Target, a Mor transcription activator family protein from Luteibacter: MKDDKSSIDTADMFGDDVSLDADKVIDSLKQLKSHHWEGNVGKLLKAVKWVLNKHLGPERAASLSPEVVMSAIDELGGHIVYWPKGEVIKRALRDIEIATDHFDRGCPIEQLVNRYKLTPQRIYTILAAQREIRRRSGPDLFGFGDGG

Starting binder, a 93-residue minibinder: SREALKKVFKKALKDGKISKNELKELLEDYEEALQEIKEEIEKLIEMVKKYLIKNLGISEAEADEMVKELREIEKKAFKPYDETAEVVKEVLQ

Structure prediction before any mutation:
């Protein structure tokens, strides 16, 4: 299929789906109540990394941003907060890095297996979960392609 | 787009997928959750500032600049969420 206009989709538009479905929009609003911490941790990590990169350079930003994020969350985790502690966050940050390597940089599964010392099955499971998190990283009601 | 979103909510009301009262209640819950998330992120940004100064030795002036940049990123990230609330309010008028 060469052209979205001729034989395809309900939208008959330039992209996969530019029309919004009421059910999805209402669902997205309801999901904000549940505070999807994995998506929020990922957004915080990206923002901290970007700022550290600007001021300290890319190598220090990569090594320090997870520590900064984890320390900030740990300071708040002993109070009434929505953020998980310790090892759960560490795994979430690792999984975000795996997804970045694969989806954004094109790193193949076998390289991820070697880099992270996980089985191919674990890598595949992580990537599937991260794809779902990227699709639902908050109510993005303006175009489903804004992962973040 | 703002207009596309407005059309979606108007259609949902017209088709009976959600009542006006249900949408009002949804809006109230949404705004409460959004405010709580914003407050938590502001607390996190303050903890980031403290870490930068205390553990990384970054000057207070540079840490203030870095925090300002984090707040700008936060503000931009929340803009679509704030816009959604405004659209729902307009539909409910």

The site is a largely helical surface of the target. The binder's first helix lies by target Val25 and Leu29, its second runs from target Leu32 past Trp83 and Leu76 to Leu64, and its third covers target Ala47 through His55. All structures and binding effects here are predictions from modelled interfaces, not measurements.

Trial 1 combines D29F, L44M, E65N and Y81W. Applied to the running best, which is still the starting design, the set is predicted to disfavor binding. Binder Asp29 gives up the charge that pairs with target Lys33, and binder Leu44, nestled among target Leu44, Ala72, Ile73, Leu76 and Trp83, becomes a more flexible methionine. The variant has no reliable pose, so its new contacts are unknown.

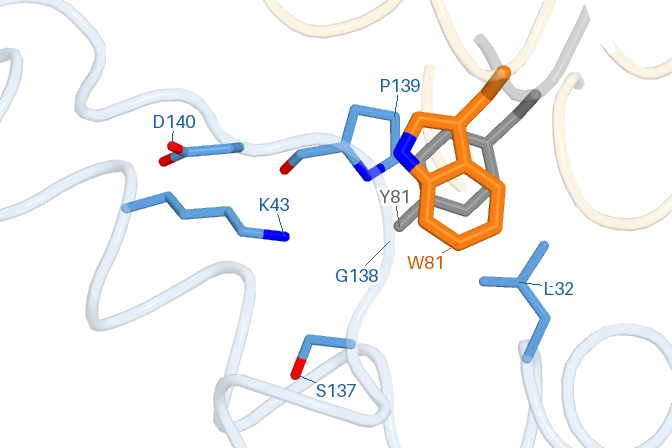
Y81W near target Leu32, Gly138 and Pro139, with the old side chain gray, the new one orange and target residues blue. Dashes in these pictures mark polar contacts in a single prediction; only those that persist from model to model count as bonds in the text.

Trial 2 makes A12P, L34I, L56Y and Y81I. After these edits, the binder is expected to hold the target far more loosely than the running best does. Binder Leu34 and Tyr81 originally share target Leu32, while binder Leu56 meets target Leu64. No dependable placement emerges. Proline could disrupt the binder's first helix, but its effect cannot be separated from the rest.

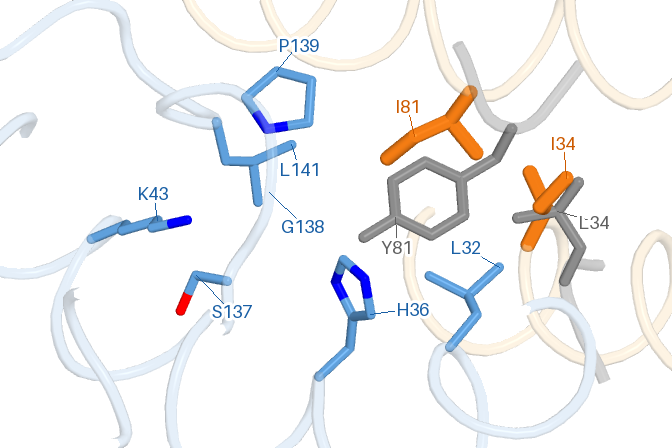
Y81I and L34I with target Leu32, His36 and Pro139.

Trial 3 brings L26G, L44A, Y51F and E62V, and the computed binding verdict is strongly unfavorable. The binder loses the leucine at 26 that rests on target Leu29 and Lys30, and most of the side chain at 44. Stripping away so much nonpolar surface is a plausible cause, though the pose is too uncertain to confirm it.

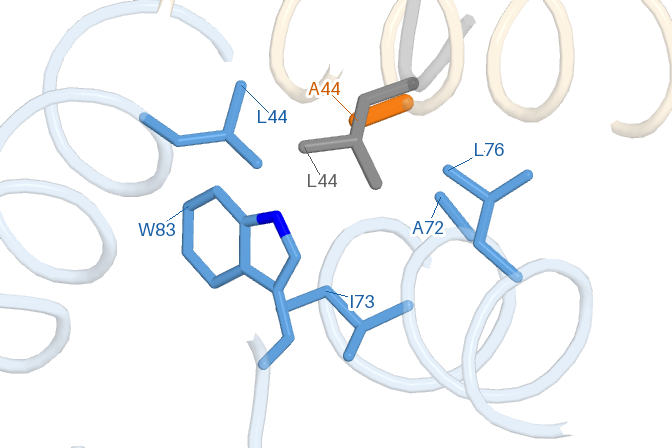
L44A, laid onto the earlier design's pose, among target Leu44, Ala72, Ile73, Leu76 and Trp83.

In trial 4, the K17A, E36L, M47F and I73T variant is set against the running best, and its predicted binding is far inferior. The edits remove the binder groups that form a salt bridge to target Asp23 and a hydrogen bond to target Tyr82. They also put a smaller, more polar residue where binder Ile73 meets target Ala47 and Trp50. Without a credible pose, none can be singled out.

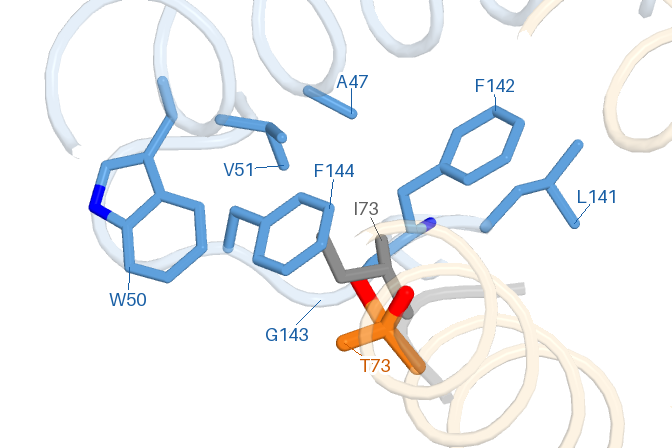
I73T beside target Ala47, Trp50 and Val51.

Trial 5 makes L44D alone. Applied to the running best, it is predicted to disfavor binding strongly, and the variant finds no convincing pose. Binder Leu44 fills the hydrophobic pocket lined by target Leu44, Ala72, Ile73, Leu76 and Trp83. Aspartate is shorter and would bury a charge with no partner there, which probably explains the loss.

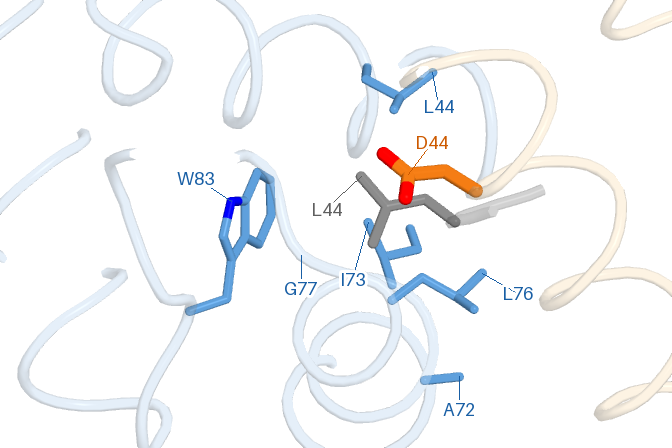
L44D among target Leu44, Ala72, Ile73, Leu76 and Trp83.

Trial 6 makes L70I. After this edit, the binder is modelled to grip the target more tightly than the running best does. Isoleucine keeps leucine's contacts with target Val48 and Val51 but leaves Ala47. Elsewhere, binder Glu40 reaches target Ile80, binder Glu74 hydrogen-bonds to the backbone of target Leu44, and binder Ala77 meets target Lys43, while binder Tyr81 leaves target Pro139. Branching nearer the backbone may let the helix seat better while keeping this spot nonpolar. L70I is carried forward.

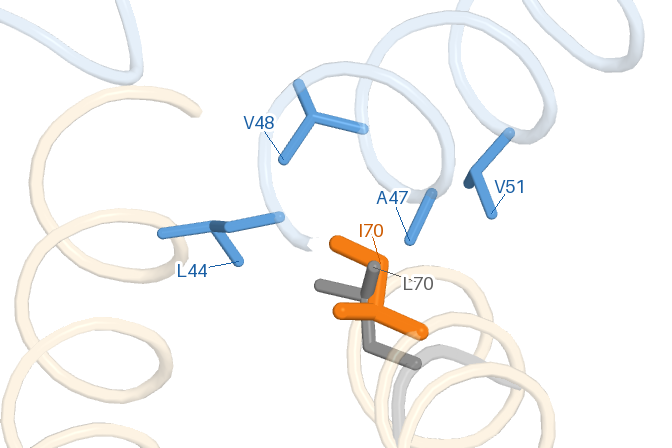
L70I against target Leu44, Ala47, Val48 and Val51.

Trial 7 combines L26F, L34Q, K43N and Y81F, for which the predicted verdict is heavily unfavorable. Binder Tyr81 now lies against target Leu32, His36, Ser137 and Leu141 in the running best, with a hydrogen bond to the Ser137 backbone. Phenylalanine lacks its hydroxyl, and the ring added at binder position 26 might crowd target Leu29. Both explanations are tentative, since the variant cannot be placed reliably.

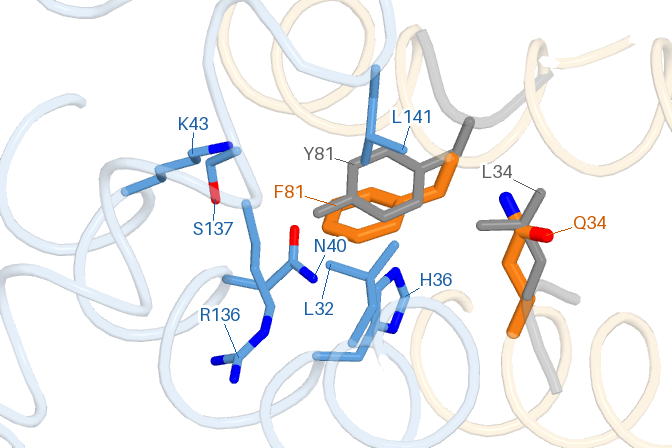
Y81F and L34Q near target Leu32, His36 and Ser137.

In trial 8, the E62L, I73Y, A77Y and T84G variant is compared with the running best, and its computed binding is much weaker. Binder Leu62 loses glutamate's hydrogen bond to target His55, and binder Gly84 only grazes target Phe142. Binder Tyr73 keeps target Ala47 and Trp50 and adds Lys46, while binder Tyr77 stays on target Lys43. The hydrogen bond from binder Tyr81 to target Ser137 also goes. Reaching more residues evidently does not guarantee a better fit.

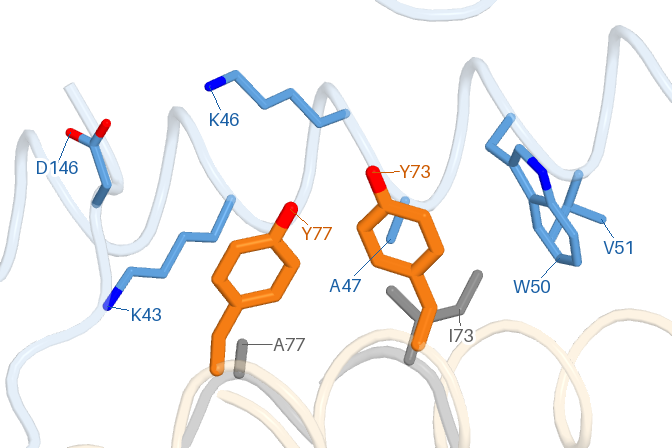
I73Y and A77Y beside target Lys43, Lys46, Ala47 and Trp50.

Trial 9 applies E36K, I41Q, V48Q and I73M to the running best, and they are predicted to disfavor binding sharply. The first turns a salt bridge with target Lys33 into a potential clash of like charges. The glutamines put polar amides where binder Ile41 touches target Trp83 and binder Val48 touches target Val68. Any of these could hurt, and no trustworthy pose is available to decide.

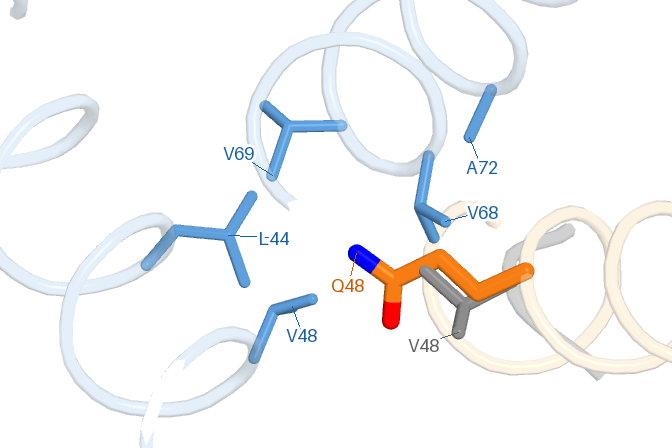
V48Q near target Val48, Val68 and Ala72.

Trial 10 makes I73E, P80K, Y81A and T84V. Afterward, the binder's expected hold is far looser than that of the running best. Binder Ala81 has no lasting contact to replace the tyrosine's packing and hydrogen bond, and binder Glu73 sets a charge against target Ala47 and Trp50. These changes may outweigh the new contact between binder Val84 and target Leu29. Binder Lys80 keeps proline's neighbors, target Pro139 and Phe144.

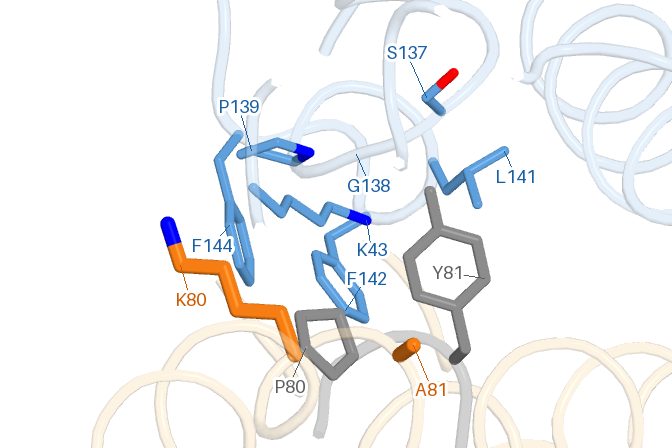
Y81A and P80K near target Ser137, Pro139, Leu141 and Phe144.

Trial 11 brings E74M, A77L, P80G and T84Q, and the modelled binding verdict is favorable. Binder Met74 trades a hydrogen bond to the backbone of target Leu44 for packing against target Lys43, Leu44 and Ala47. Binder Leu77 spans target Lys43 and Lys46, whose long hydrocarbon stems can suit a nonpolar neighbor. Binder Gly80 lets go of target Pro139 and Phe144, binder Gln84 turns from target Phe142 to Leu29, and binder Tyr81 loses its bond to target Ser137. Packing on the target's helices may be worth more than contact with its C-terminal tail, although no edit is isolated. All four are carried forward.

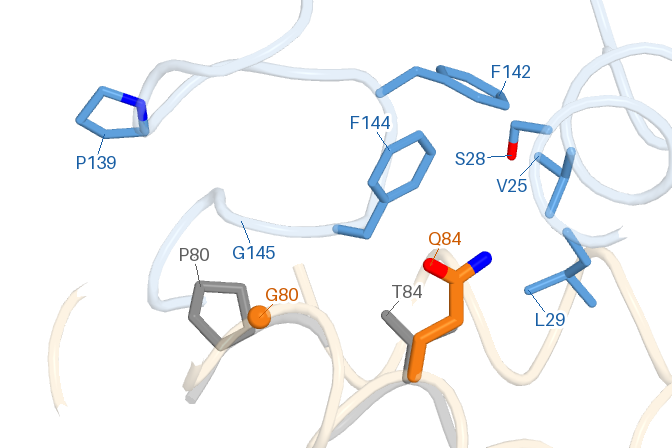
T84Q and P80G with target Leu29, Pro139, Phe142 and Phe144.

In trial 12, the R2M, E69M, L77F and Y81F variant is set against the running best, and its predicted binding falls far short. Binder Met69 loses glutamate's salt bridge to target Lys54 and hydrogen bond to target His55. Binder Phe81 stays on target Leu32 but cannot make the tyrosine's current hydrogen bond to target Asn40, and binder Phe77 retains target Lys43 without Lys46. Binder position 2 has no stable contact either way. The missing polar bonds are a likely contributor.

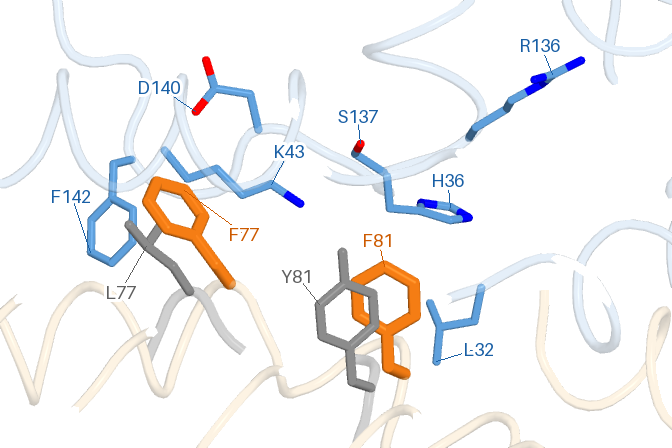
Y81F and L77F near target Leu32, Lys43 and Ser137.

Trial 13 makes F9Y. Applied to the running best, it is predicted to be binding-neutral. Either ring sits on target Val25 and Leu29, suggesting that the hydroxyl is simply tolerated. New hydrogen bonds from binder Tyr81 and Gln84, to the target Ser137 backbone and Ser28 respectively, bring no clear gain. The edit is not kept.

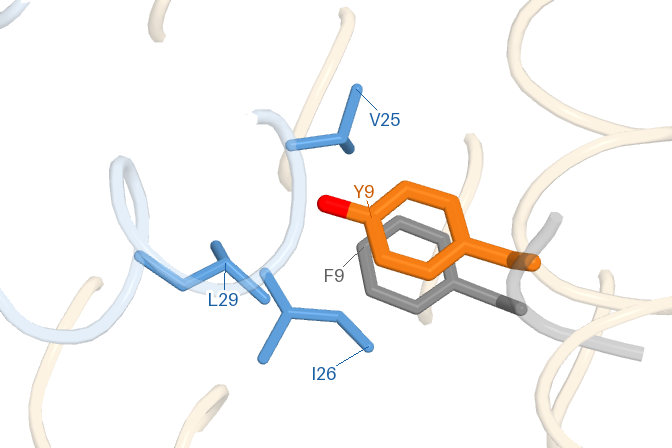
F9Y against target Val25, Ile26 and Leu29.

Trial 14 makes K43M, after which the binder is expected to hold on about as tightly as the running best does. Lysine and methionine both lie against target Leu76, so the contact seems to need a long side chain more than a charge. The running best is unchanged.

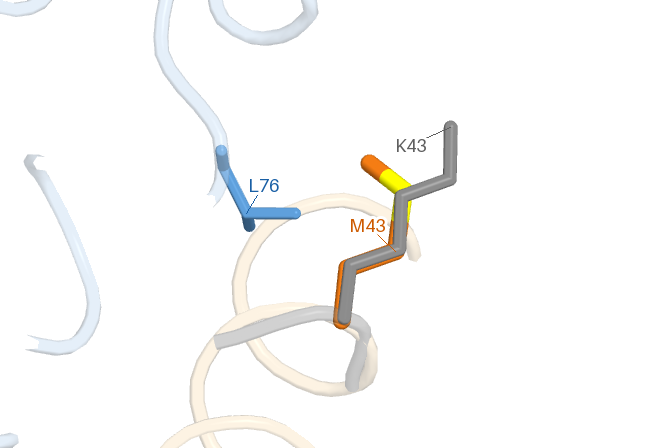
K43M beside target Leu76.

Trial 15 combines S1R, M47Y, K50H and Q84Y, and the computed verdict is unfavorable. Binder Tyr47 keeps methionine's contacts with target Ala72, Glu75 and Leu76 and adds a hydrogen bond to Ser71. Binder Tyr84 reaches target Val25 as well as Leu29. Binder Arg1 only brushes target Asp16, and binder position 50 stays out of steady contact. These mostly added contacts do not explain the decline.

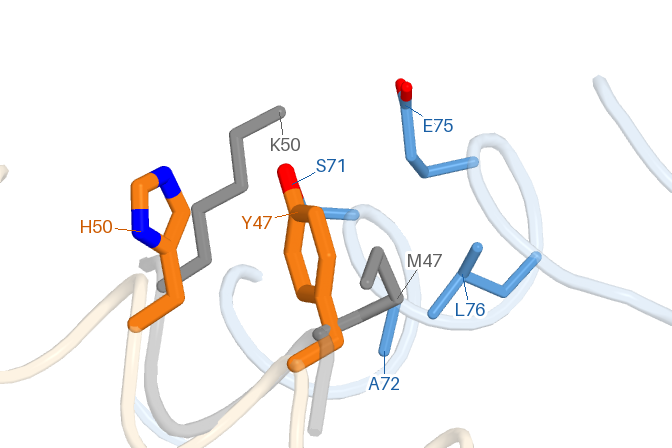
M47Y and K50H near target Ser71, Ala72, Glu75 and Leu76.

In trial 16, the L5Y variant is compared with the running best, and its predicted binding is indistinguishable. Tyrosine touches target Val25 just as leucine does, so the extra bulk appears to find little use. The running best stands.

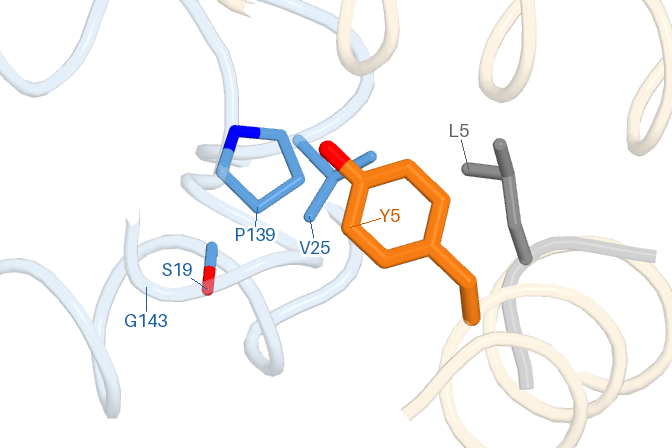
L5Y near target Ser19 and Val25.

Trial 17 applies L5Y, K11Q, K43M and E62K to the running best, and together they are predicted to favor binding. Binder Lys62 keeps a hydrogen bond to target His55 and now also lies against that residue. Binder Met43 remains on target Leu76, while binder Tyr5 drifts off target Val25 and binder position 11 has no persistent contact before or after. Since L5Y and K43M are each neutral alone, E62K is a plausible contributor, but K11Q or the combination could also matter. All four are carried forward.

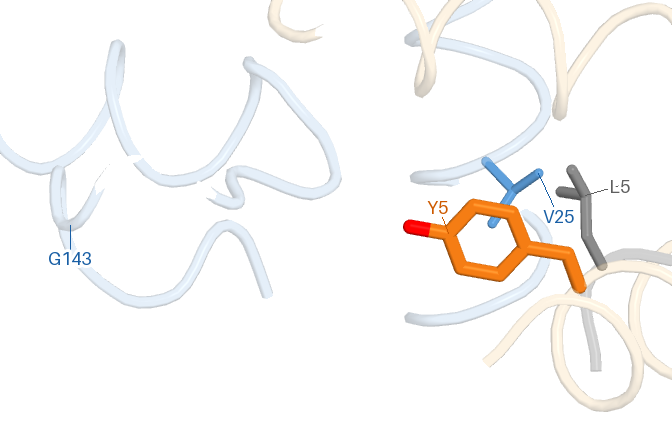
L5Y with target Val25 and Gly143.

Trial 18 makes Y30Q, A33D, I73M and Q84T. After these edits, the binder is modelled to hold on more loosely than the running best does, and its pose shifts. Binder Gln30 loses target Leu29, and binder Asp33 exchanges packing on target Leu32 and Lys33 for a hydrogen bond to target Tyr82. Binder Ile37 also leaves target Leu32, and binder Thr84 only skims target Leu29. Binder Met73 keeps target Ala47 and Trp50. Thinner nonpolar cover over the two target leucines may account for the loss.

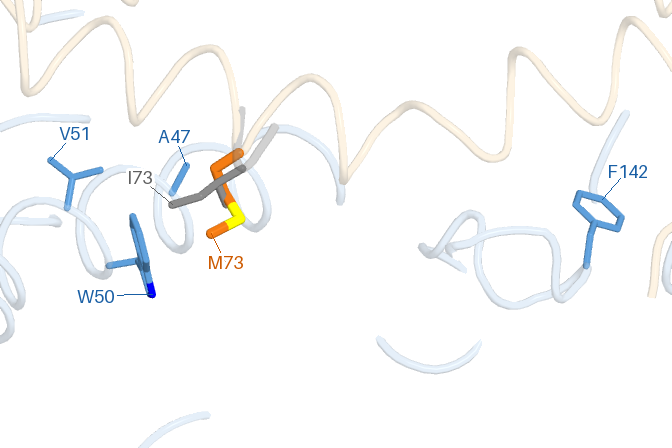
I73M beside target Ala47, Trp50 and Val51.

The overall best is the trial 17 design, which carries L5Y, K11Q, K43M, E62K, L70I, E74M, A77L, P80G and T84Q. It has a confidently modelled interface and is predicted to bind far better than the start.

Final binder: SREAYKKVFKQALKDGKISKNELKELLEDYEEALQEIKEEIEMLIEMVKKYLIKNLGISEAKADEMVKEIREIMKKLFKGYDEQAEVVKEVLQ

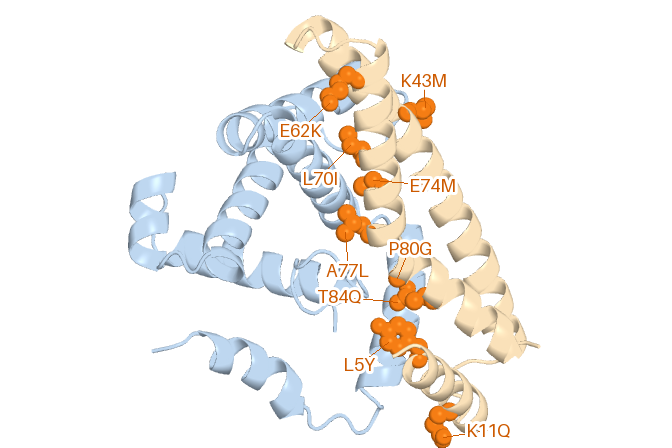
The whole final complex, with the target pale blue, the binder pale orange and side chains that differ from the start as orange spheres.

The predictions favor a binder that covers this target's nonpolar helical surfaces. The clearest case is leucine at binder position 44, in the pocket around target Ile73, Leu76 and Trp83, where aspartate alone is very costly. Isoleucine is preferred to leucine at binder position 70, against target Val48 and Val51. Evidence from grouped edits also supports binder Ile73 on target Ala47 and Trp50, binder Met74 and Leu77 along target Lys43, and binder Leu26, Tyr30 and Ala33 over target Leu29 and Leu32.

Among polar contacts, the favored design pairs binder Glu69 with target Lys54 and His55, binder Lys62 with target His55, and binder Tyr81 with target Asn40. Every variant replacing binder Ile73 or Tyr81 fares worse, though always alongside other edits. Binder positions 5, 9 and 43 tolerate the substitutions tried. The predictions argue against burying charge in the central pocket and, less directly, against shrinking nonpolar anchors, removing paired polar groups, or adding large rings merely to touch more of the target.